# Fitting an antibody to a fungal TUDOR domain protein

How does an antibody grip a patch of loops, strands and a little helix where acidic and basic side chains mingle with proline, isoleucine and histidine? That is the problem posed by the hypervirulence associated protein TUDOR domain-containing protein of Talaromyces marneffei. Every structure and binding outcome here is computed, not measured.

Target sequence: MPQYKVNDSVRYKPVGGPQSHTSETVGVIKEVLTSPGNLTGRQVQASAENPRYEIENSHTHKRTAIKESNIIEHC

Starting antibody Fv: VH: QVQLVESGAEVKKPGSSVKVSCKASGGTLDKLIFSWVRQAPGRGLEWMGRFLVLWDRGNYAQNFPGRVTITADKSTSTVYMELRSLTSDDTAVYYCARNFASPYFDVWGQGTMVTVSS VL: AIRMTQSPSTLSASVGDRVTITCRASQTFTDYNAWYQQKPGKAPKLLIYDMTKLASGVPSRFSGSGSGTEFTLTISSLQPDDFATYYCQQGRSARVFTFGQGTRLEIK

Here is the predicted structure of the unmutated complex.
Amino acid sequence: MPQYKVNDSVRYKPVGGPQSHTSETVGVIKEVLTSPGNLTGRQVQASAENPRYEIENSHTHKRTAIKESNIIEHC
Amino acid sequence: QVQLVESGAEVKKPGSSVKVSCKASGGTLDKLIFSWVRQAPGRGLEWMGRFLVLWDRGNYAQNFPGRVTITADKSTSTVYMELRSLTSDDTAVYYCARNFASPYFDVWGQGTMVTVSS
Amino acid sequence: AIRMTQSPSTLSASVGDRVTITCRASQTFTDYNAWYQQKPGKAPKLLIYDMTKLASGVPSRFSGSGSGTEFTLTISSLQPDDFATYYCQQGRSARVFTFGQGTRLEIK
Repeated sequence: MPQYKVNDSVRYKPVGGPQSHTSETVGVIKEVLTSPGNLTGRQVQASAENPRYEIENSHTHKRTAIKESNIIEHC
Repeated sequence: QVQLVESGAEVKKPGSSVKVSCKASGGTLDKLIFSWVRQAPGRGLEWMGRFLVLWDRGNYAQNFPGRVTITADKSTSTVYMELRSLTSDDTAVYYCARNFASPYFDVWGQGTMVTVSS
Repeated sequence: AIRMTQSPSTLSASVGDRVTITCRASQTFTDYNAWYQQKPGKAPKLLIYDMTKLASGVPSRFSGSGSGTEFTLTISSLQPDDFATYYCQQGRSARVFTFGQGTRLEIK
């Protein structure tokens, strides 16, 4: 079950794992996939247990495909 | 199915600290988010803070400035809440709860009574 | 922070009655809202989440609805086991989990 919904504002890491020193940022969820499909023009894997999210960064407005484990919290 | 078992009741003096434990069983701890919620006698529910196990990070309610620390020990599947600088206003039942789909609390501990008296 | 106001504060009712408890938020919110039941000496129990979804093991006589700033809990036919205190909850952000003040449902 996805923890997040379209239009949620979230804090997330676009790259790196939870314990990495990579930057956190904020964005808005634009799409949620629970089965394999296309995000940002690329084929991505997804399942109900491991959903993928298209997130638009609030500062850069770029969209990226993000794993649920890279999303920290609603904000 | 996850179960939460809290430590026993405590009687504390004003100015001291209390540390309540919450042992989780029946699932992995790593991706869980735990909250602490208290309830003064005859009163409603008050959220205190949470701990994001995956991110090793706590978030705390504004009405407990600097007084609350929530931690987790993955090796024992135990979450802890420490409340410092106790006053009689802190007399309450303290519940640990698992967050479900972020803002909801679907599994609760049995509660720990903490009494603060001189 | 979002203030949550429940009405009524106390409700007297008989077995078999249809009862409704209302929760009003100070701000418009998403469908991140829930209802909890609490009996004396026990921890709260999640009844409804995401406004309308029944938690595991909750009888179908419980239902939730709402939109905007207002949402409701309905018990279609009150049973003896349903006399308890009910709390609404709203989660607007990861750092704010606000409960209503509670509604005590007691036997008439």

Numbering runs sequentially along each chain. In the starting model, heavy-chain Arg50 and Arg57 form salt bridges with target Glu73 and Glu24, respectively, and light-chain Ala94 makes a backbone hydrogen bond with target His74. This design is the first lead.

## Variant 1

Problem: What follows from heavy-chain W55I/N59I together with light-chain Y32Q/S93H?

Solution: A large predicted loss. In the current lead, heavy-chain Trp55 lies against target Lys13, Pro18, Asn70, Ile71 and Ile72, while light-chain Tyr32 hydrogen-bonds to target Asp8 and His74. The other swapped residues only graze the target. The variant cannot be placed reliably, and no single swap can be blamed.

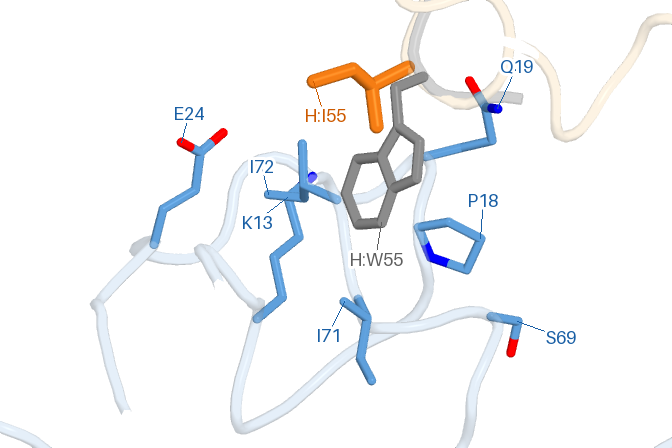
Heavy-chain W55I near target Lys13, Pro18 and Ile72, with the old side chain gray, the new one orange and target residues blue. Dashes in these pictures mark polar contacts in a single prediction; a bond that most other predictions lack is treated as absent in the text.

## Variant 2

Problem: How does heavy-chain L54I/W55G fare with light-chain D50E/R95S?

Solution: The modelled interaction gets much weaker. These swaps alter the heavy-chain pair covering target Pro18, a light-chain salt bridge to target Lys5, and a light-chain arginine near target Arg11. No dependable pose emerges. Glycine plausibly leaves a hole where the indole sat, but the effects are entangled.

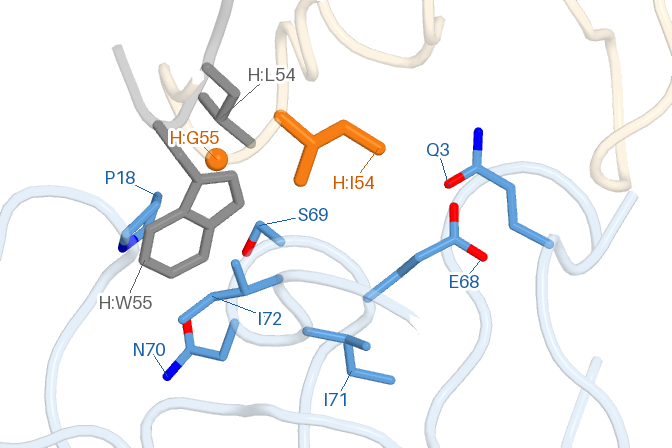
Heavy-chain L54I/W55G beside target Pro18, Ser69 and Ile72.

## Variant 3

Problem: What does heavy-chain W55R do on its own?

Solution: It brings a large predicted loss. The tryptophan's broad contact from CDR-H2 gives way to an uncertain placement. Arginine is long, but probably a poor substitute for a flat ring against target Pro18 and Ile72, and it would put positive charge near target Lys13.

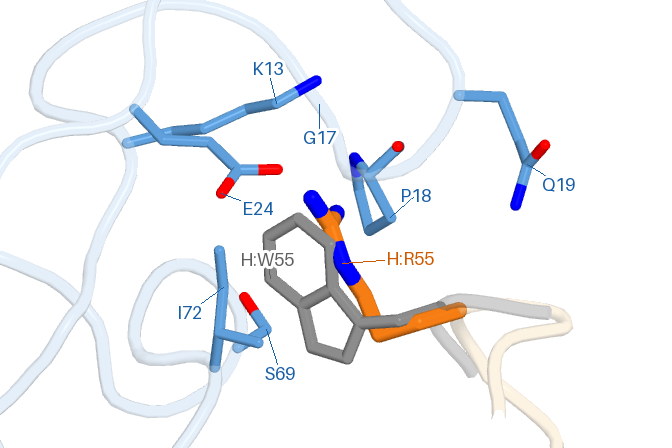
Heavy-chain W55R laid onto the earlier pose, near target Lys13, Pro18 and Ile72.

## Variant 4

Problem: Heavy-chain S102T adds a methyl group in CDR-H3. What is the effect?

Solution: The prediction is essentially unchanged. Serine's hydrogen bond to target His74 goes, and threonine only brushes that residue. Neighbouring heavy-chain Ala101 picks up a backbone hydrogen bond to the histidine, which may compensate. The swap is not kept.

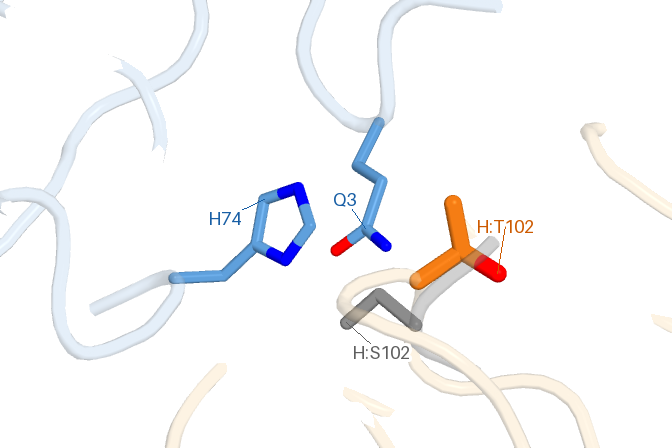
Heavy-chain S102T with target Gln3 and His74.

## Variant 5

Problem: What comes of light-chain D31L/Y32N/S93Q/R95W?

Solution: A much weaker modelled interaction. CDR-L1 gives up Asp31, which pairs with target Lys5, and the Tyr32 ring, which rests on target Lys5, Asp8 and His74. With two CDR-L3 swaps as well and no trustworthy pose, the cause stays unresolved.

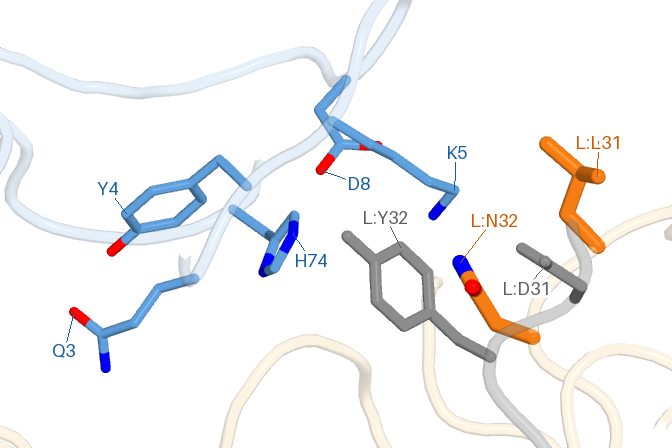
Light-chain D31L/Y32N near target Lys5, Asp8 and His74.

## Variant 6

Problem: Light-chain D31E lengthens an acidic side chain. How does the model respond?

Solution: The modelled interaction holds level. The salt bridge to target Lys5 disappears, along with hydrogen bonds to target His74, while heavy-chain Lys31 gains bonds to target Gln3 and Glu49. These shifts may cancel, and the current lead stays.

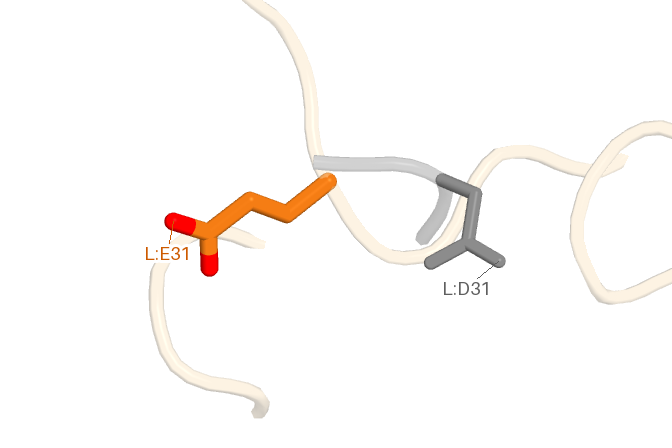
Light-chain D31E, with the old binder laid onto the new pose.

## Variant 7

Problem: What happens when heavy-chain S102V removes the hydroxyl?

Solution: Neither a predicted gain nor a loss, so serine stays. Valine rests against target His74 instead of hydrogen-bonding to it. As with threonine, this suggests that serine's bond is replaceable.

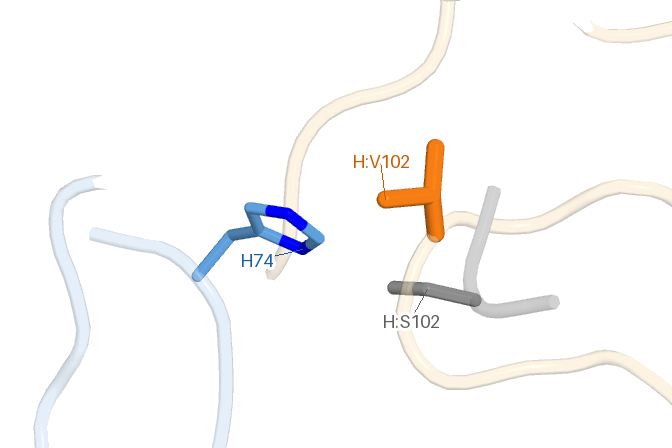
Heavy-chain S102V beside target His74.

## Variant 8

Problem: Heavy-chain L54F puts another ring in CDR-H2. What results?

Solution: Predicted binding is about the same, and leucine stays. Leucine touches target Pro18 and Ser69, whereas phenylalanine keeps only the proline. Either hydrophobic side chain seems adequate to cover it.

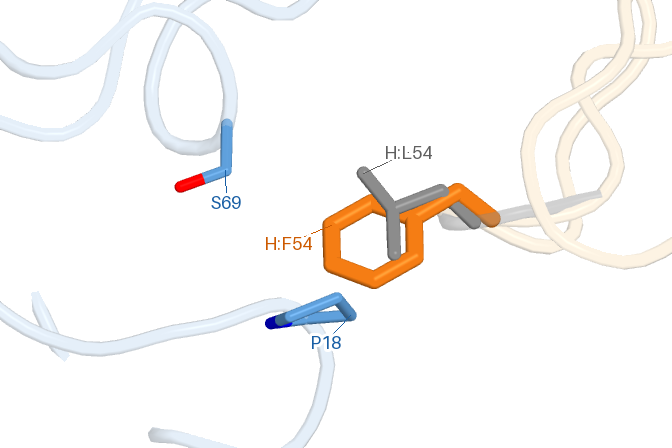
Heavy-chain L54F with target Pro18 and Ser69.

## Variant 9

Problem: How does light-chain D31Y, an acid traded for a ring, compare with the current lead?

Solution: They roughly tie in the model, and the swap is dropped. Tyrosine only skims target Lys5, where aspartate makes a salt bridge. Together with D31E, this implies that the bridge is dispensable.

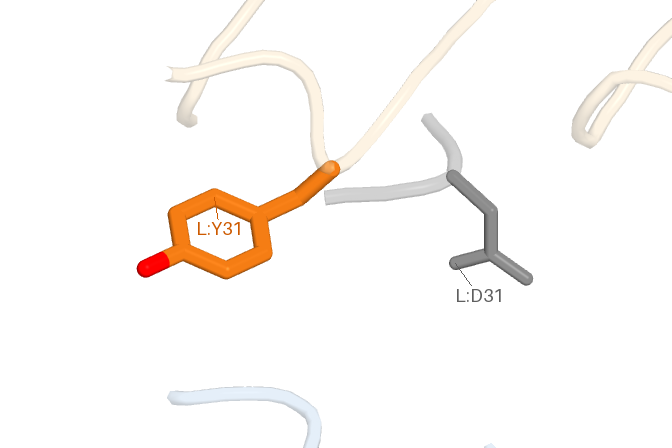
Light-chain D31Y, with the old binder superimposed on the new pose.

## Variant 10

Problem: What does heavy-chain W55I do alone?

Solution: The modelled interaction becomes far weaker, with no reliable pose. Isoleucine is hydrophobic but probably too small to span target Lys13, Pro18 and Asn70 through Ile72 as the indole does. This swap could by itself account for variant 1.

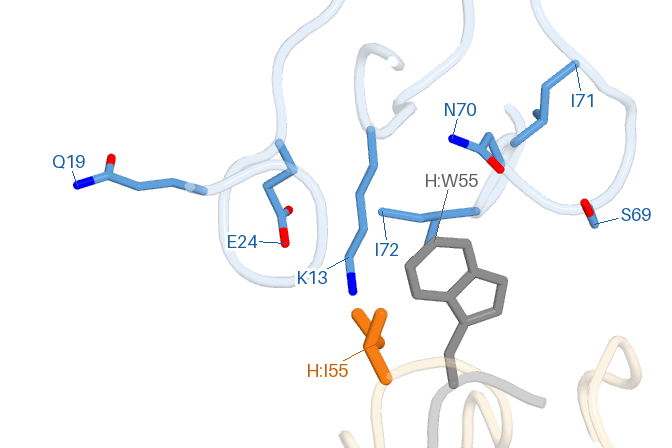
Heavy-chain W55I near target Lys13, Asn70, Ile71 and Ile72.

## Variant 11

Problem: Heavy-chain R57E reverses a charge in CDR-H2. What follows?

Solution: A predicted loss. Arginine pairs with target Glu24, so glutamate would set acid against acid. Repulsion is a reasonable inference, though the variant's pose is too uncertain to confirm it.

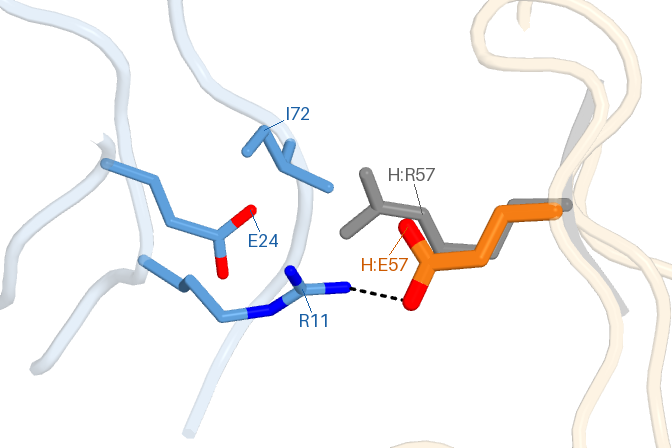
Heavy-chain R57E with target Arg11, Glu24 and Ile72.

## Variant 12

Problem: What is the effect of heavy-chain A101R in CDR-H3?

Solution: The modelled interaction gets stronger, and this becomes the current lead. Alanine scarcely reaches target Gln3. Arginine lies along target Met1 and Gln3, hydrogen-bonds to the backbone of target Pro2, and bonds to Gln3 through its own backbone. This hold on the N-terminus apparently outweighs the like charge of nearby target Lys5 and a lost hydrogen bond between light-chain Tyr32 and target Asp8.

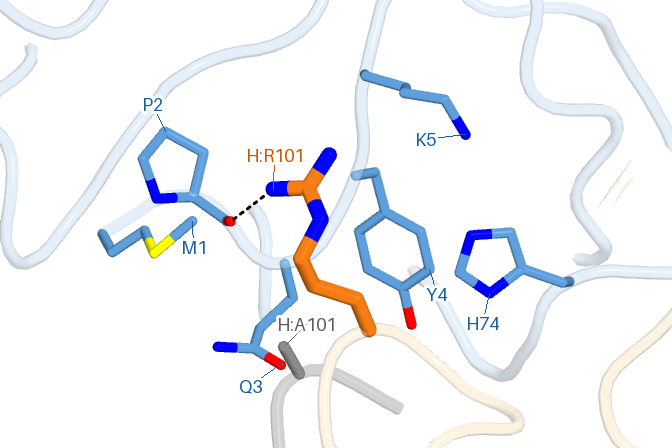
Heavy-chain A101R beside target Met1, Pro2, Gln3 and Lys5.

## Variant 13

Problem: With that arginine in place, what does light-chain M51A do?

Solution: The prediction hardly moves, and methionine stays. Neither side chain at this CDR-L2 position makes lasting contact with the target, which probably explains the indifference.

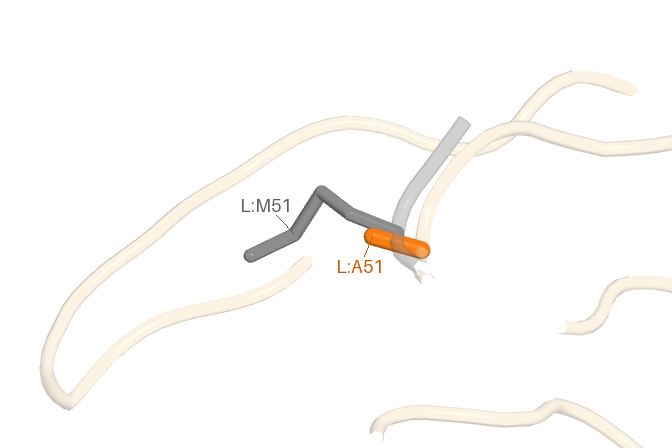
The site of light-chain M51A.

## Variant 14

Problem: How does heavy-chain L29F in CDR-H1 fare?

Solution: There is no appreciable predicted change. Neither leucine nor phenylalanine engages the target steadily, and the current lead stands.

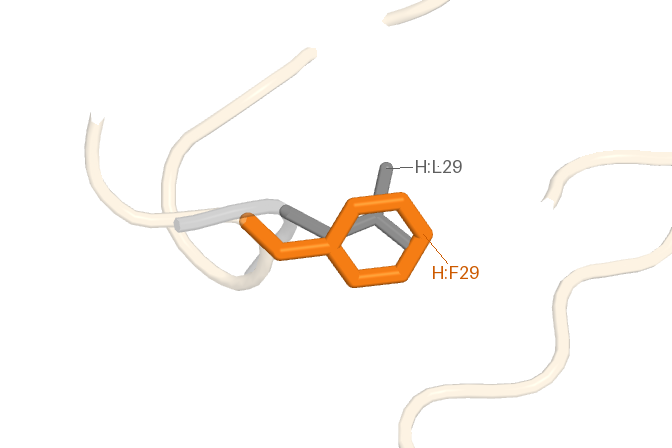
The site of heavy-chain L29F.

## Variant 15

Problem: What comes of light-chain F97I in CDR-L3?

Solution: A predicted gain, and the swap is carried forward. Neither residue has a steady target contact, so the effect looks indirect. Heavy-chain Pro103 now meets target His74, light-chain Asp31 pairs with target Lys5, and light-chain Tyr32 regains its bond to target Asp8. The smaller side chain may let nearby loops settle differently.

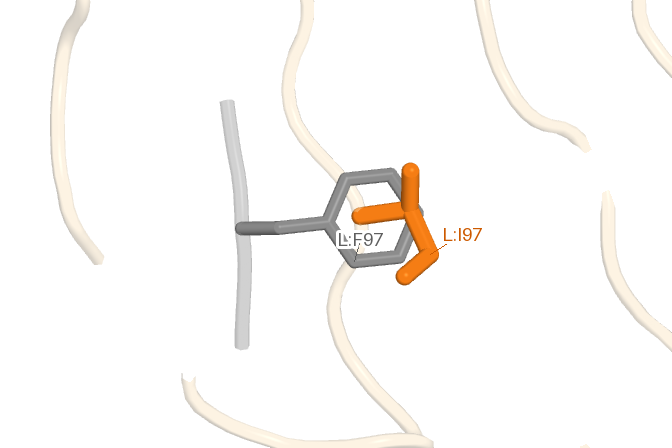
The site of light-chain F97I.

## Variant 16

Problem: Heavy-chain P103Q places an amide side chain in CDR-H3. What results?

Solution: The predicted loss is large, so proline stays. Glutamine keeps proline's contact with target His74 and even adds a hydrogen bond. However, heavy-chain Ser102 loses its packing against that histidine, light-chain Arg92 loses its backbone bond to it, and heavy-chain Arg101 leaves target Met1. Proline's rigidity probably organizes the surrounding contacts.

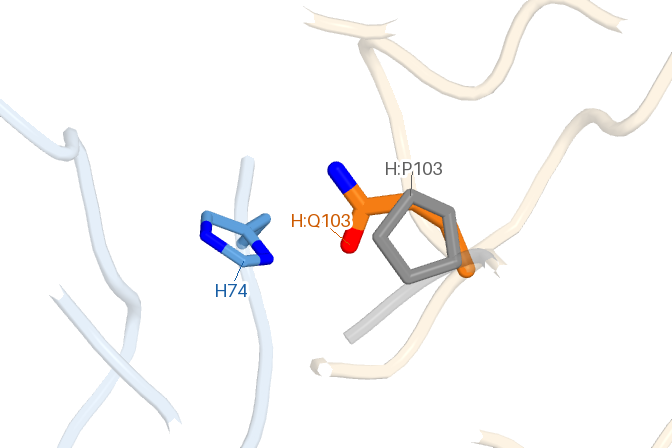
Heavy-chain P103Q beside target His74.

## Variant 17

Problem: What happens with heavy-chain L29F/K31R/F100I plus light-chain K53E?

Solution: The modelled interaction strengthens, and all four swaps are kept. Heavy-chain Arg31 preserves lysine's hydrogen bond to target Asn50, while heavy-chain Ile100 gives up phenylalanine's contact with target Met1. Light-chain Glu53 has no steady contact but replaces a positive charge near target Lys5, perhaps easing repulsion. L29F alone makes no difference in an earlier lead, and the contacts do not reveal which swap helps.

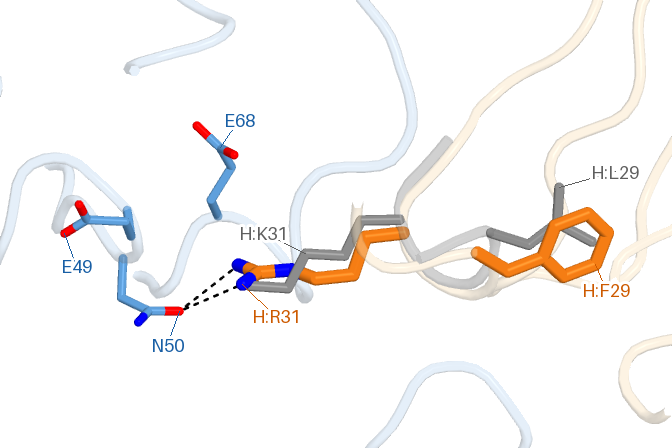
Heavy-chain L29F/K31R with target Glu49, Asn50 and Glu68.

## What this target wants

The best design is variant 17, a large predicted gain over the start. It carries heavy-chain L29F/K31R/F100I/A101R and light-chain K53E/F97I.

Final sequence: VH: QVQLVESGAEVKKPGSSVKVSCKASGGTFDRLIFSWVRQAPGRGLEWMGRFLVLWDRGNYAQNFPGRVTITADKSTSTVYMELRSLTSDDTAVYYCARNIRSPYFDVWGQGTMVTVSS VL: AIRMTQSPSTLSASVGDRVTITCRASQTFTDYNAWYQQKPGKAPKLLIYDMTELASGVPSRFSGSGSGTEFTLTISSLQPDDFATYYCQQGRSARVITFGQGTRLEIK

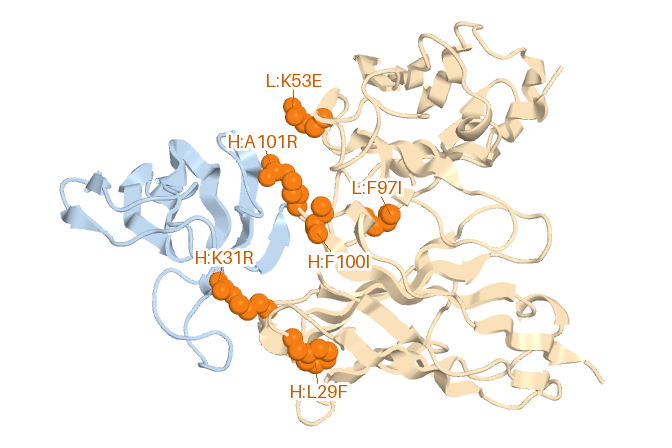
The final complex, with the target pale blue, the binder pale orange and side chains that differ from the start as orange spheres.

The predictions favor tryptophan at heavy-chain position 55, spread across target Lys13, Pro18 and Ile72, with a hydrophobic neighbour at 54. They favor arginine at heavy-chain 57 to meet target Glu24, and at heavy-chain 101 to reach the target's N-terminus. Around target His74, they favor proline at heavy-chain 103 and accept serine, threonine or valine at 102. Isoleucine at light-chain 97 seems to help indirectly.

The final model also retains light-chain Tyr32 against target Asp8 and His74, light-chain Asp50 paired with target Lys5, and heavy-chain Arg50 and light-chain Arg95 paired with target Glu73, although none is tested alone.

The predictions argue against shrinking or charging heavy-chain Trp55, facing target Glu24 with an acid, or trading the CDR-H3 proline for an extra hydrogen bond.